# Side-chain replacements in a minibinder against a DUF2190 family protein

A loop leucine stands out at the binding site on this DUF2190 family protein, offering a hydrophobic surface to the first two helices of a 63-residue minibinder. All effects on binding described here, and the structures behind them, are computed rather than measured.

Target sequence: MSDGVYIRQGKSSALNIAAAAVVATVPKDFALAQCRLVRVQVLVAGTAGGAAYDSASVTGNTVANQVGAWPNAVGSYLIDMPCLAGICIIPGAGQTVAVSYD

Starting binder: SEAREAQLLQVLKESGLTKEEWREYLEREIEEWLSKSEEAKQQFRPNMENFRKRIEEAIEALQ

Folding the sequences together gives this model.
């Protein structure tokens, strides 16, 4: 019985992200499968904060499809937001992050 | 942007779910957000409000 499993842990990770990247895409022929960006860890602070987008592309993203943001400070930032098209990570200038996602 | 709105609409169209099933999904995600601590709810409010708006607009555009 798995009564105590109710906190998302992020089964997948992408490490050392220092430039705009799509870390996951949603398969086109599924019904309810989705990606979820769980947590962003800032490893190198850089000079600007970063953001994440519900998108399969690093271009064309705006606040309208933004799912998270984090400052230019080393730390762990819970996002816990579903992404329906994909998970696009755009670190701030000089910033390196790692992400966990489902 | 219009490109990201079209991409989301296409995701909904390809899912095979009805408008009602998408609304149920949205309600479950919002209920989960509402179940978080007060600090977490405040932290995520802008993102969840934007998520709600995007999905509702896509559902309305779905035939």
């Amino acid at each position: 019985m798995s009564d105590g499993v109710y906190i998302r842990q992020g089964k997948s990770s992408a490490l050392n992200i220092a430039a705009a990247a799509v870390v996951a895409t949603v398969p086109k022929d599924f019904a309810l499968a989705q990606c979820r960006l769980v947590r962003v860890q800032v490893l190198v602070a850089g000079t600007a904060g970063g953001a994440a987008y519900d998108s399969a592309s690093v271009t064309g993203n705006t606040v309208a499809n933004q799912v998270g943001a984090w400052p230019n400070a080393v730390g762990s930032y819970l996002i816990d937001m579903p992404c329906l098209a994909g998970i696009c990570i755009i670190p701030g200038a000089g910033q390196t992050v790692a992400v966990s996602y489902d | 942007s219009e490109a990201r709105e079209a991409q989301l609409l296409q995701v909904l169209k390809e899912s095979g779910l009805t408008k009602e099933e998408w609304r149920e999904y949205l309600e479950r995600e919002i209920e989960e957000w509402l179940s978080k601590s007060e600090e977490a709810k405040q932290q995520f409010r802008p993102n969840m409000e934007n998520f709600r708006k995007r999905i509702e607009e896509a559902i309305e555009a779905l035939q």

That leucine, target L84, meets binder L8, V11, W22 and Y25. Helix 2 also faces the target's charged R8, R36 and D80, while helix 3 runs along target L78 to P82 and V63 to V67. Each round makes replacements in the reference, the best binder so far, and is judged against it.

## Round 1: E32Y

Binder E32, in helix 2, forms a salt bridge with target R8 but lies near the like charge of target D80. With tyrosine here, the design is predicted to bind worse and is set aside. The model cannot place it reliably, so any explanation is tentative, but the ring may be hard to accommodate in the starting interface.

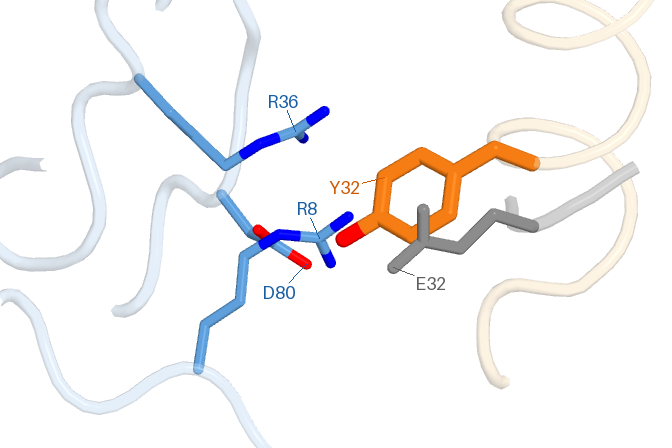
E32Y overlaid on the reference pose, with the old side chain in gray, the new one in orange and target R8, R36 and D80 in blue. These views use one predicted model apiece and draw its polar contacts as dashes; the text counts only contacts that most of the models share.

## Round 2: R4Y/W22I

In helix 1, binder R4 hydrogen-bonds to the backbone of target T59 and touches G60 and N65, while binder W22, in helix 2, rests against target L84. The double replacement is predicted to be harmful and yields no dependable binding geometry. A lost hydrogen bond or reduced cover for the leucine could be responsible, and the two cannot be separated.

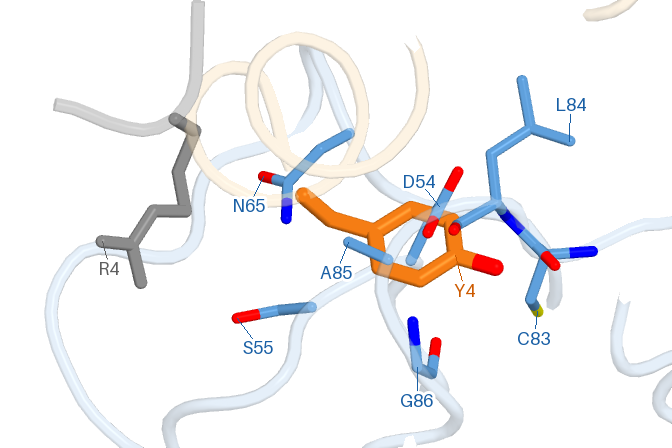
R4Y overlaid on the reference pose, with target D54, S55, N65, C83, L84, A85 and G86.

## Round 3: E29D

Binder E29, in helix 2, pairs with target R36 and lies against P82. Aspartate keeps the charge on a side chain one carbon shorter. By the model, the variant is less likely to bind, and its placement is uncertain. Charge alone appears insufficient, perhaps because the carboxylate needs glutamate's reach to meet the arginine.

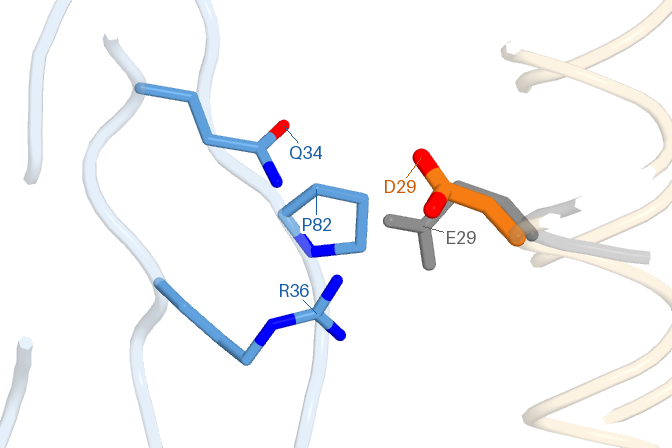
E29D superimposed on the reference pose, beside target Q34, R36 and P82.

## Round 4: F51V

The ring of binder F51, in helix 3, sits against target M81 and P82. The design with valine is predicted to bind worse, with no well-defined position on the target. Although hydrophobic, valine is probably too short to cover this surface, and its branched side chain is less suited to a helix.

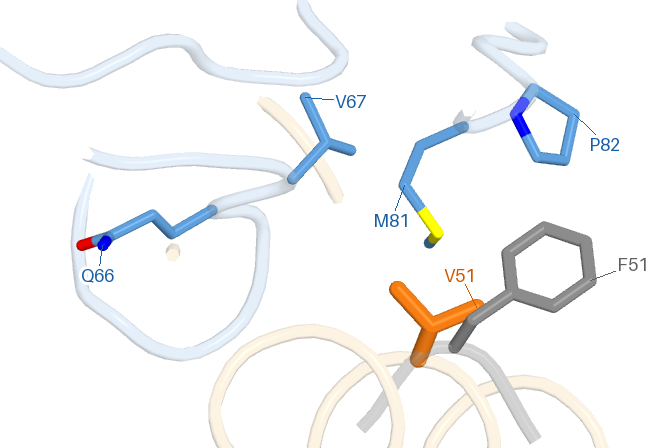
F51V overlaid on the reference pose, with target Q66, V67, M81 and P82.

## Round 5: F44Y

Binder F44, in helix 3, contacts target L78 and I79. Adding a hydroxyl to its ring is predicted to be harmless but brings no gain, so the reference keeps phenylalanine. Y44 touches only target I79, and binder F51 loses contact with target M81. The position seems to accept either ring, with no partner evident for the hydroxyl.

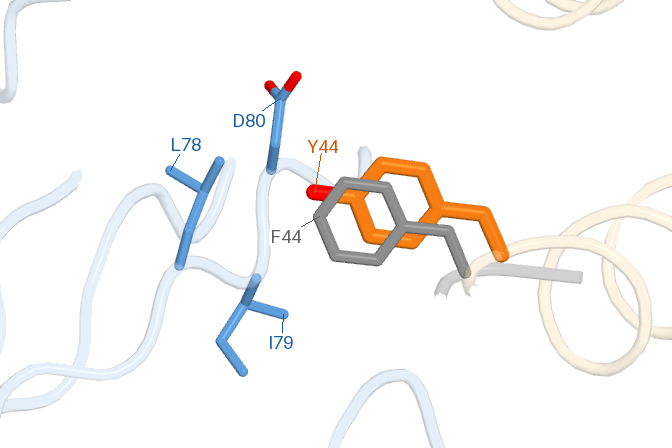
F44Y beside target L78, I79 and D80.

## Round 6: E29Q/F51W

Glutamine removes the charge with which binder E29 engages target R36, and tryptophan enlarges the binder ring that meets target M81 and P82. The modelled interface deteriorates, and no trustworthy arrangement emerges. Loss of the salt bridge, crowding by the larger ring, or both could account for this.

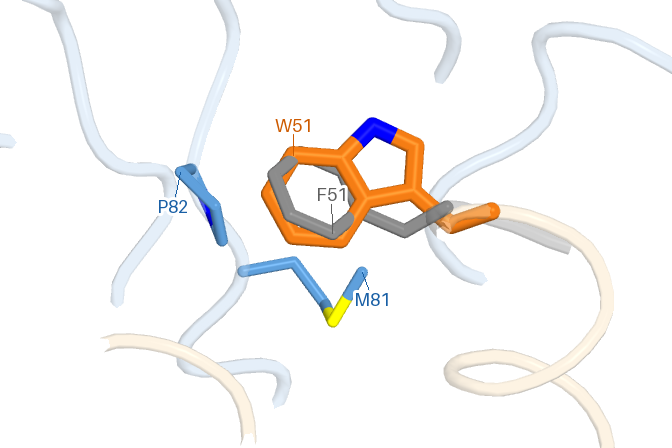
F51W superimposed on the reference pose, with target M81 and P82.

## Round 7: Q43A/F51D

Both replacements fall in helix 3, where binder Q43 hydrogen-bonds to the backbone of target L78 and binder F51 covers target M81 and P82. Together they are predicted to be harmful, and the new contacts cannot be assigned. A carboxylate on a nonpolar patch is likely to be costly, though the missing glutamine may also matter.

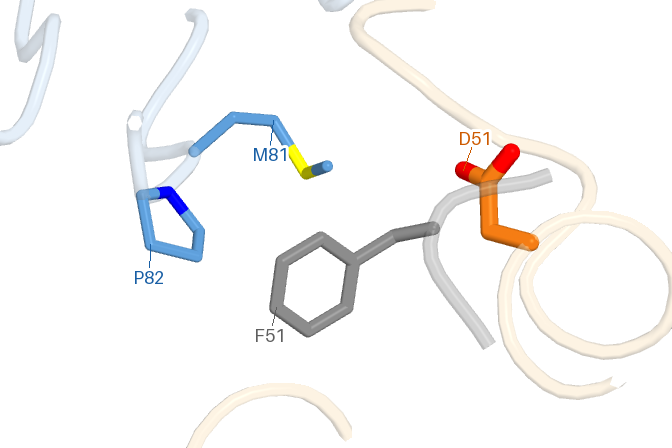
F51D overlaid on the reference pose, with target M81 and P82.

## Round 8: E32N

Asparagine makes binder position 32 neutral, removing both the attraction to target R8 and the repulsion from target D80. Predicted binding is essentially unchanged, and the reference stays. The variant has no reliable placement, so contacts cannot explain the result. The two electrostatic effects may roughly cancel.

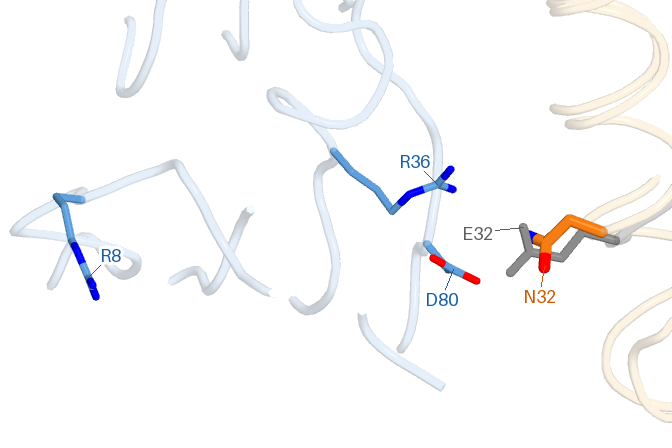
E32N with target R8, R36 and D80.

## Round 9: E29Y/N50S

Binder E29 bridges to target R36, and binder N50, in helix 3, hydrogen-bonds to the backbone of target V63 and A64. With tyrosine and serine in their places, the design is less likely to bind, by the model, and its position is unresolved. Either could be at fault, since tyrosine lacks the charge and serine may fall short of the backbone.

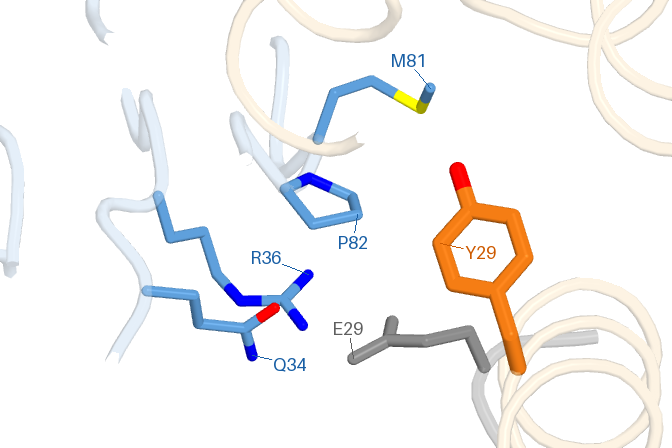
E29Y superimposed on the reference pose, with target Q34, R36, M81 and P82.

## Round 10: E32Y/N47F

Binder E32 lies by target R8 and D80. Binder N47, in helix 3, hydrogen-bonds to the backbone of target V67 and touches V67 and M81. When both become aromatic, the modelled interface improves greatly, and this variant becomes the reference.

Y32 lies against target R36 and D80 and hydrogen-bonds to D80. F47 spreads across target Q66, V67, G68 and M81, while binder N50 gives up its bond to the target A64 backbone. Because E32Y alone is predicted to be harmful, N47F makes the difference between these two variants, probably by trading a small polar group for broad ring contact. Whether Y32 helps once F47 is present is untested.

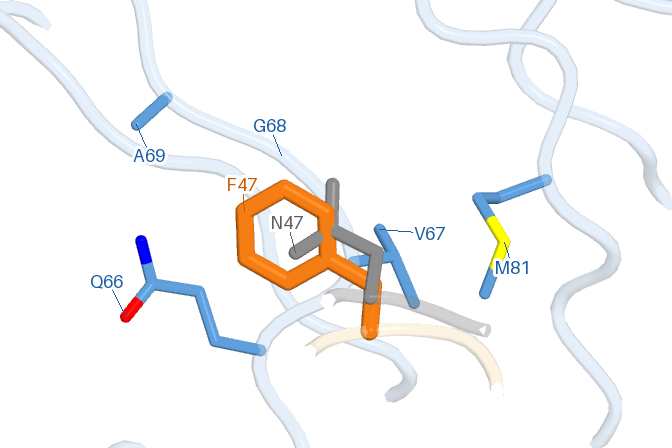
N47F with target Q66, V67, G68, A69 and M81.

## Round 11: N50S

In the new reference, binder N50 hydrogen-bonds to the backbone of target V63. The serine variant is predicted to bind far worse. S50 makes no lasting contact and the binder shifts, with binder S1 losing its bond to target G60 and binder R4 leaving target G60 and N61. The asparagine's bond may therefore help align the whole binder along this loop.

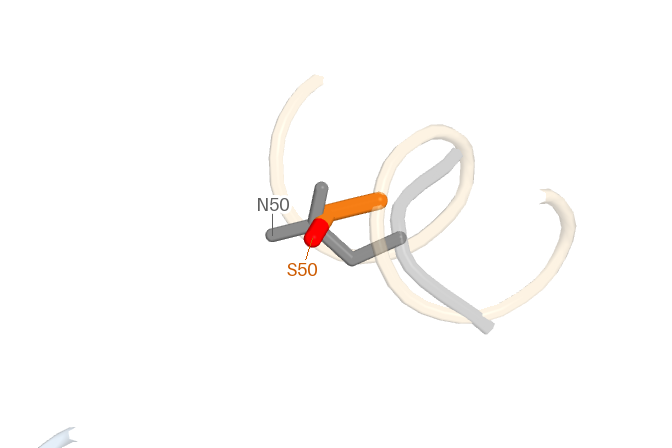
N50S, with the earlier binder overlaid on the new pose and no target residue near enough to be drawn.

## Round 12: F47V

Binder F47 covers target Q66, V67, G68 and M81. Reducing it to valine is predicted to be very harmful, and the model no longer settles on a complex. A small hydrophobic group presumably cannot span this surface, which supports a central role for the ring in round 10.

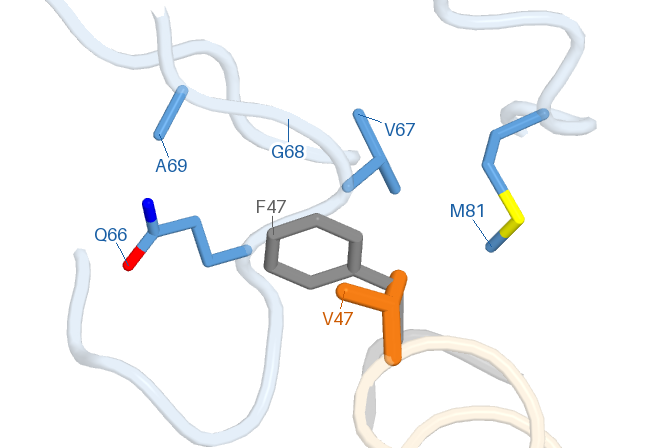
F47V overlaid on the reference pose, with target Q66, V67, G68, A69 and M81.

## Round 13: E21L/F47W

Binder E21, in helix 2, has no consistent contact with the target, whereas binder F47 lies over target Q66 to G68 and M81. The modelled interface deteriorates sharply, leaving no dependable geometry. Tryptophan may be too bulky for the space that phenylalanine fills, but an effect of L21 on the binder itself cannot be excluded.

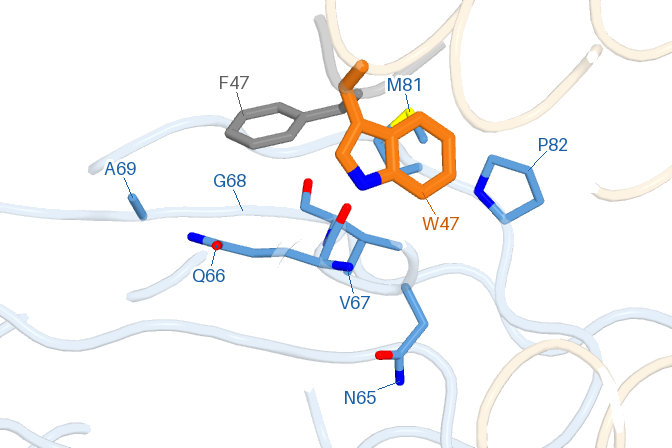
F47W superimposed on the reference pose, with target N65, Q66, V67, G68, A69, M81 and P82.

## Round 14: A40H

Binder A40, in helix 3, makes no persistent contact with the target. Histidine here is predicted to be helpful and is carried forward. H40 reaches target L78 and I79 and hydrogen-bonds to the I79 backbone.

Nearby contacts rearrange. Binder K36 now rests against target D80, binder F44 exchanges target L78 for M81, and binder F47 and Y25 lose target M81 and L32, respectively. The gain plausibly comes from a ring that supplies both surface contact and a hydrogen bond where alanine is too short to reach.

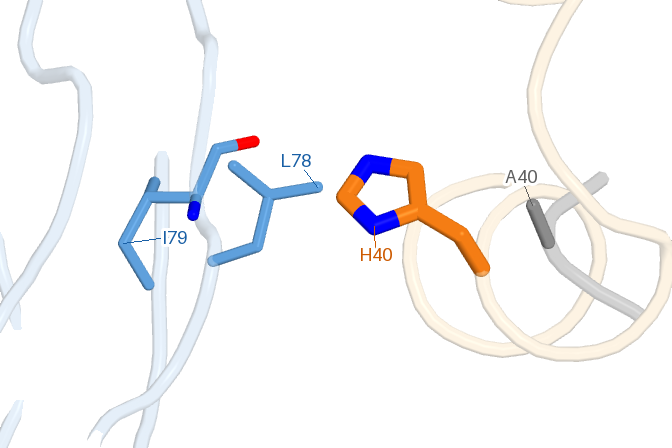
A40H beside target L78 and I79.

## Round 15: Q7E

Binder Q7, in helix 1, touches target A85. With glutamate, similar in shape but charged, the design is predicted to bind better and becomes the reference. E7 retains target A85, lies against S55, and hydrogen-bonds to S55 and the A56 backbone. Elsewhere, binder Y25 regains target L32, and binder R54 touches target A64 instead of bonding to its backbone. The carboxylate probably suits this loop because both its oxygens can accept hydrogen bonds.

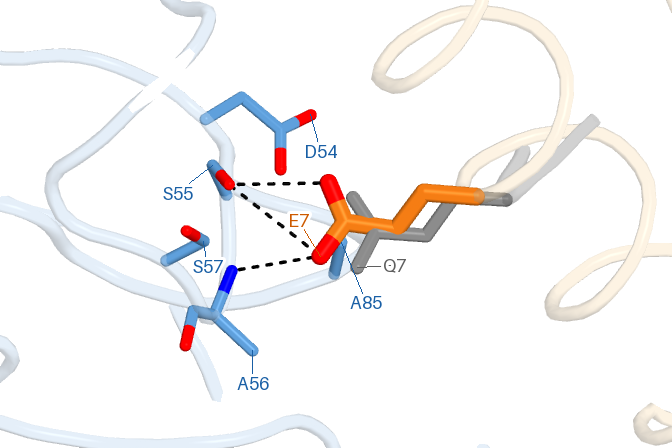
Q7E with target D54, S55, A56, S57 and A85.

## Round 16: E29L

Binder E29 still pairs with target R36 and touches P82. Leucine makes the design far less likely to bind, by the model, and no reliable complex is obtained. It could offer the proline a nonpolar surface but cannot form the salt bridge. Together with the earlier variants, this suggests that position 29 needs both charge and length.

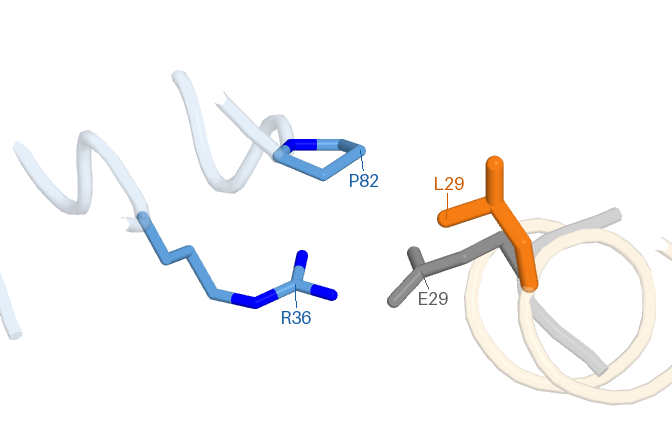
E29L overlaid on the reference pose, with target R36 and P82.

## Round 17: N50Y

Binder N50 bonds to the backbone of target V63 and lies against A64. Tyrosine is predicted to be strongly harmful and leaves the binder's placement uncertain. Since the smaller serine also fares badly, the loop appears to need a hydrogen-bonding group at about asparagine's reach.

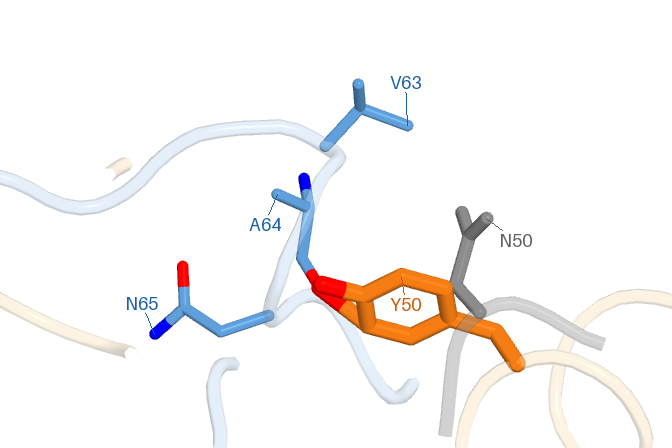
N50Y beside target V63, A64 and N65.

## The resulting design

The best design is the round 15 variant, carrying Q7E/E32Y/A40H/N47F. It is predicted to bind far better than the starting binder, and its interface is modelled with confidence.

Final binder: SEAREAELLQVLKESGLTKEEWREYLEREIEYWLSKSEEHKQQFRPFMENFRKRIEEAIEALQ

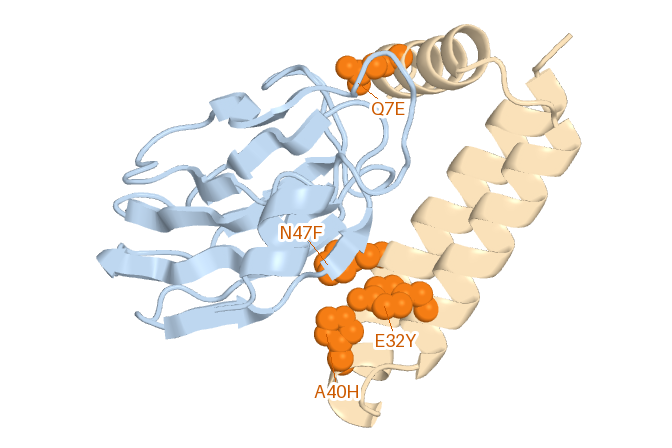
The whole final complex, with the target in pale blue, the binder in pale orange and the side chains that differ from the start as orange spheres.

## What this target wants from a binder

Along helix 3, the predictions favor rings of moderate size beside well-placed polar groups. Binder F47 covers target Q66 to G68, binder F51 meets target P82 and L84, and binder F44, where tyrosine is tolerated, contacts target I79 and M81. Binder H40 and N50 hydrogen-bond to the target backbone at I79 and V63.

In helix 2, they favor glutamate at position 29, opposite target R36. Tyrosine at binder position 32 fits beside target D80, but is supported only in combination with F47. In helix 1, they favor glutamate at position 7 as an acceptor for target S55 and A56. Binder L8, V11, W22, Y25 and I55 give target L84 a hydrophobic surround, although none is tested alone.

The predictions argue against shortening or neutralizing binder E29, exchanging N50 for serine or tyrosine, and shrinking F47 or F51 to valine. Tryptophan at position 47 or 51, aspartate at 51, and R4Y/W22I also look unfavorable, though that evidence comes only from paired replacements.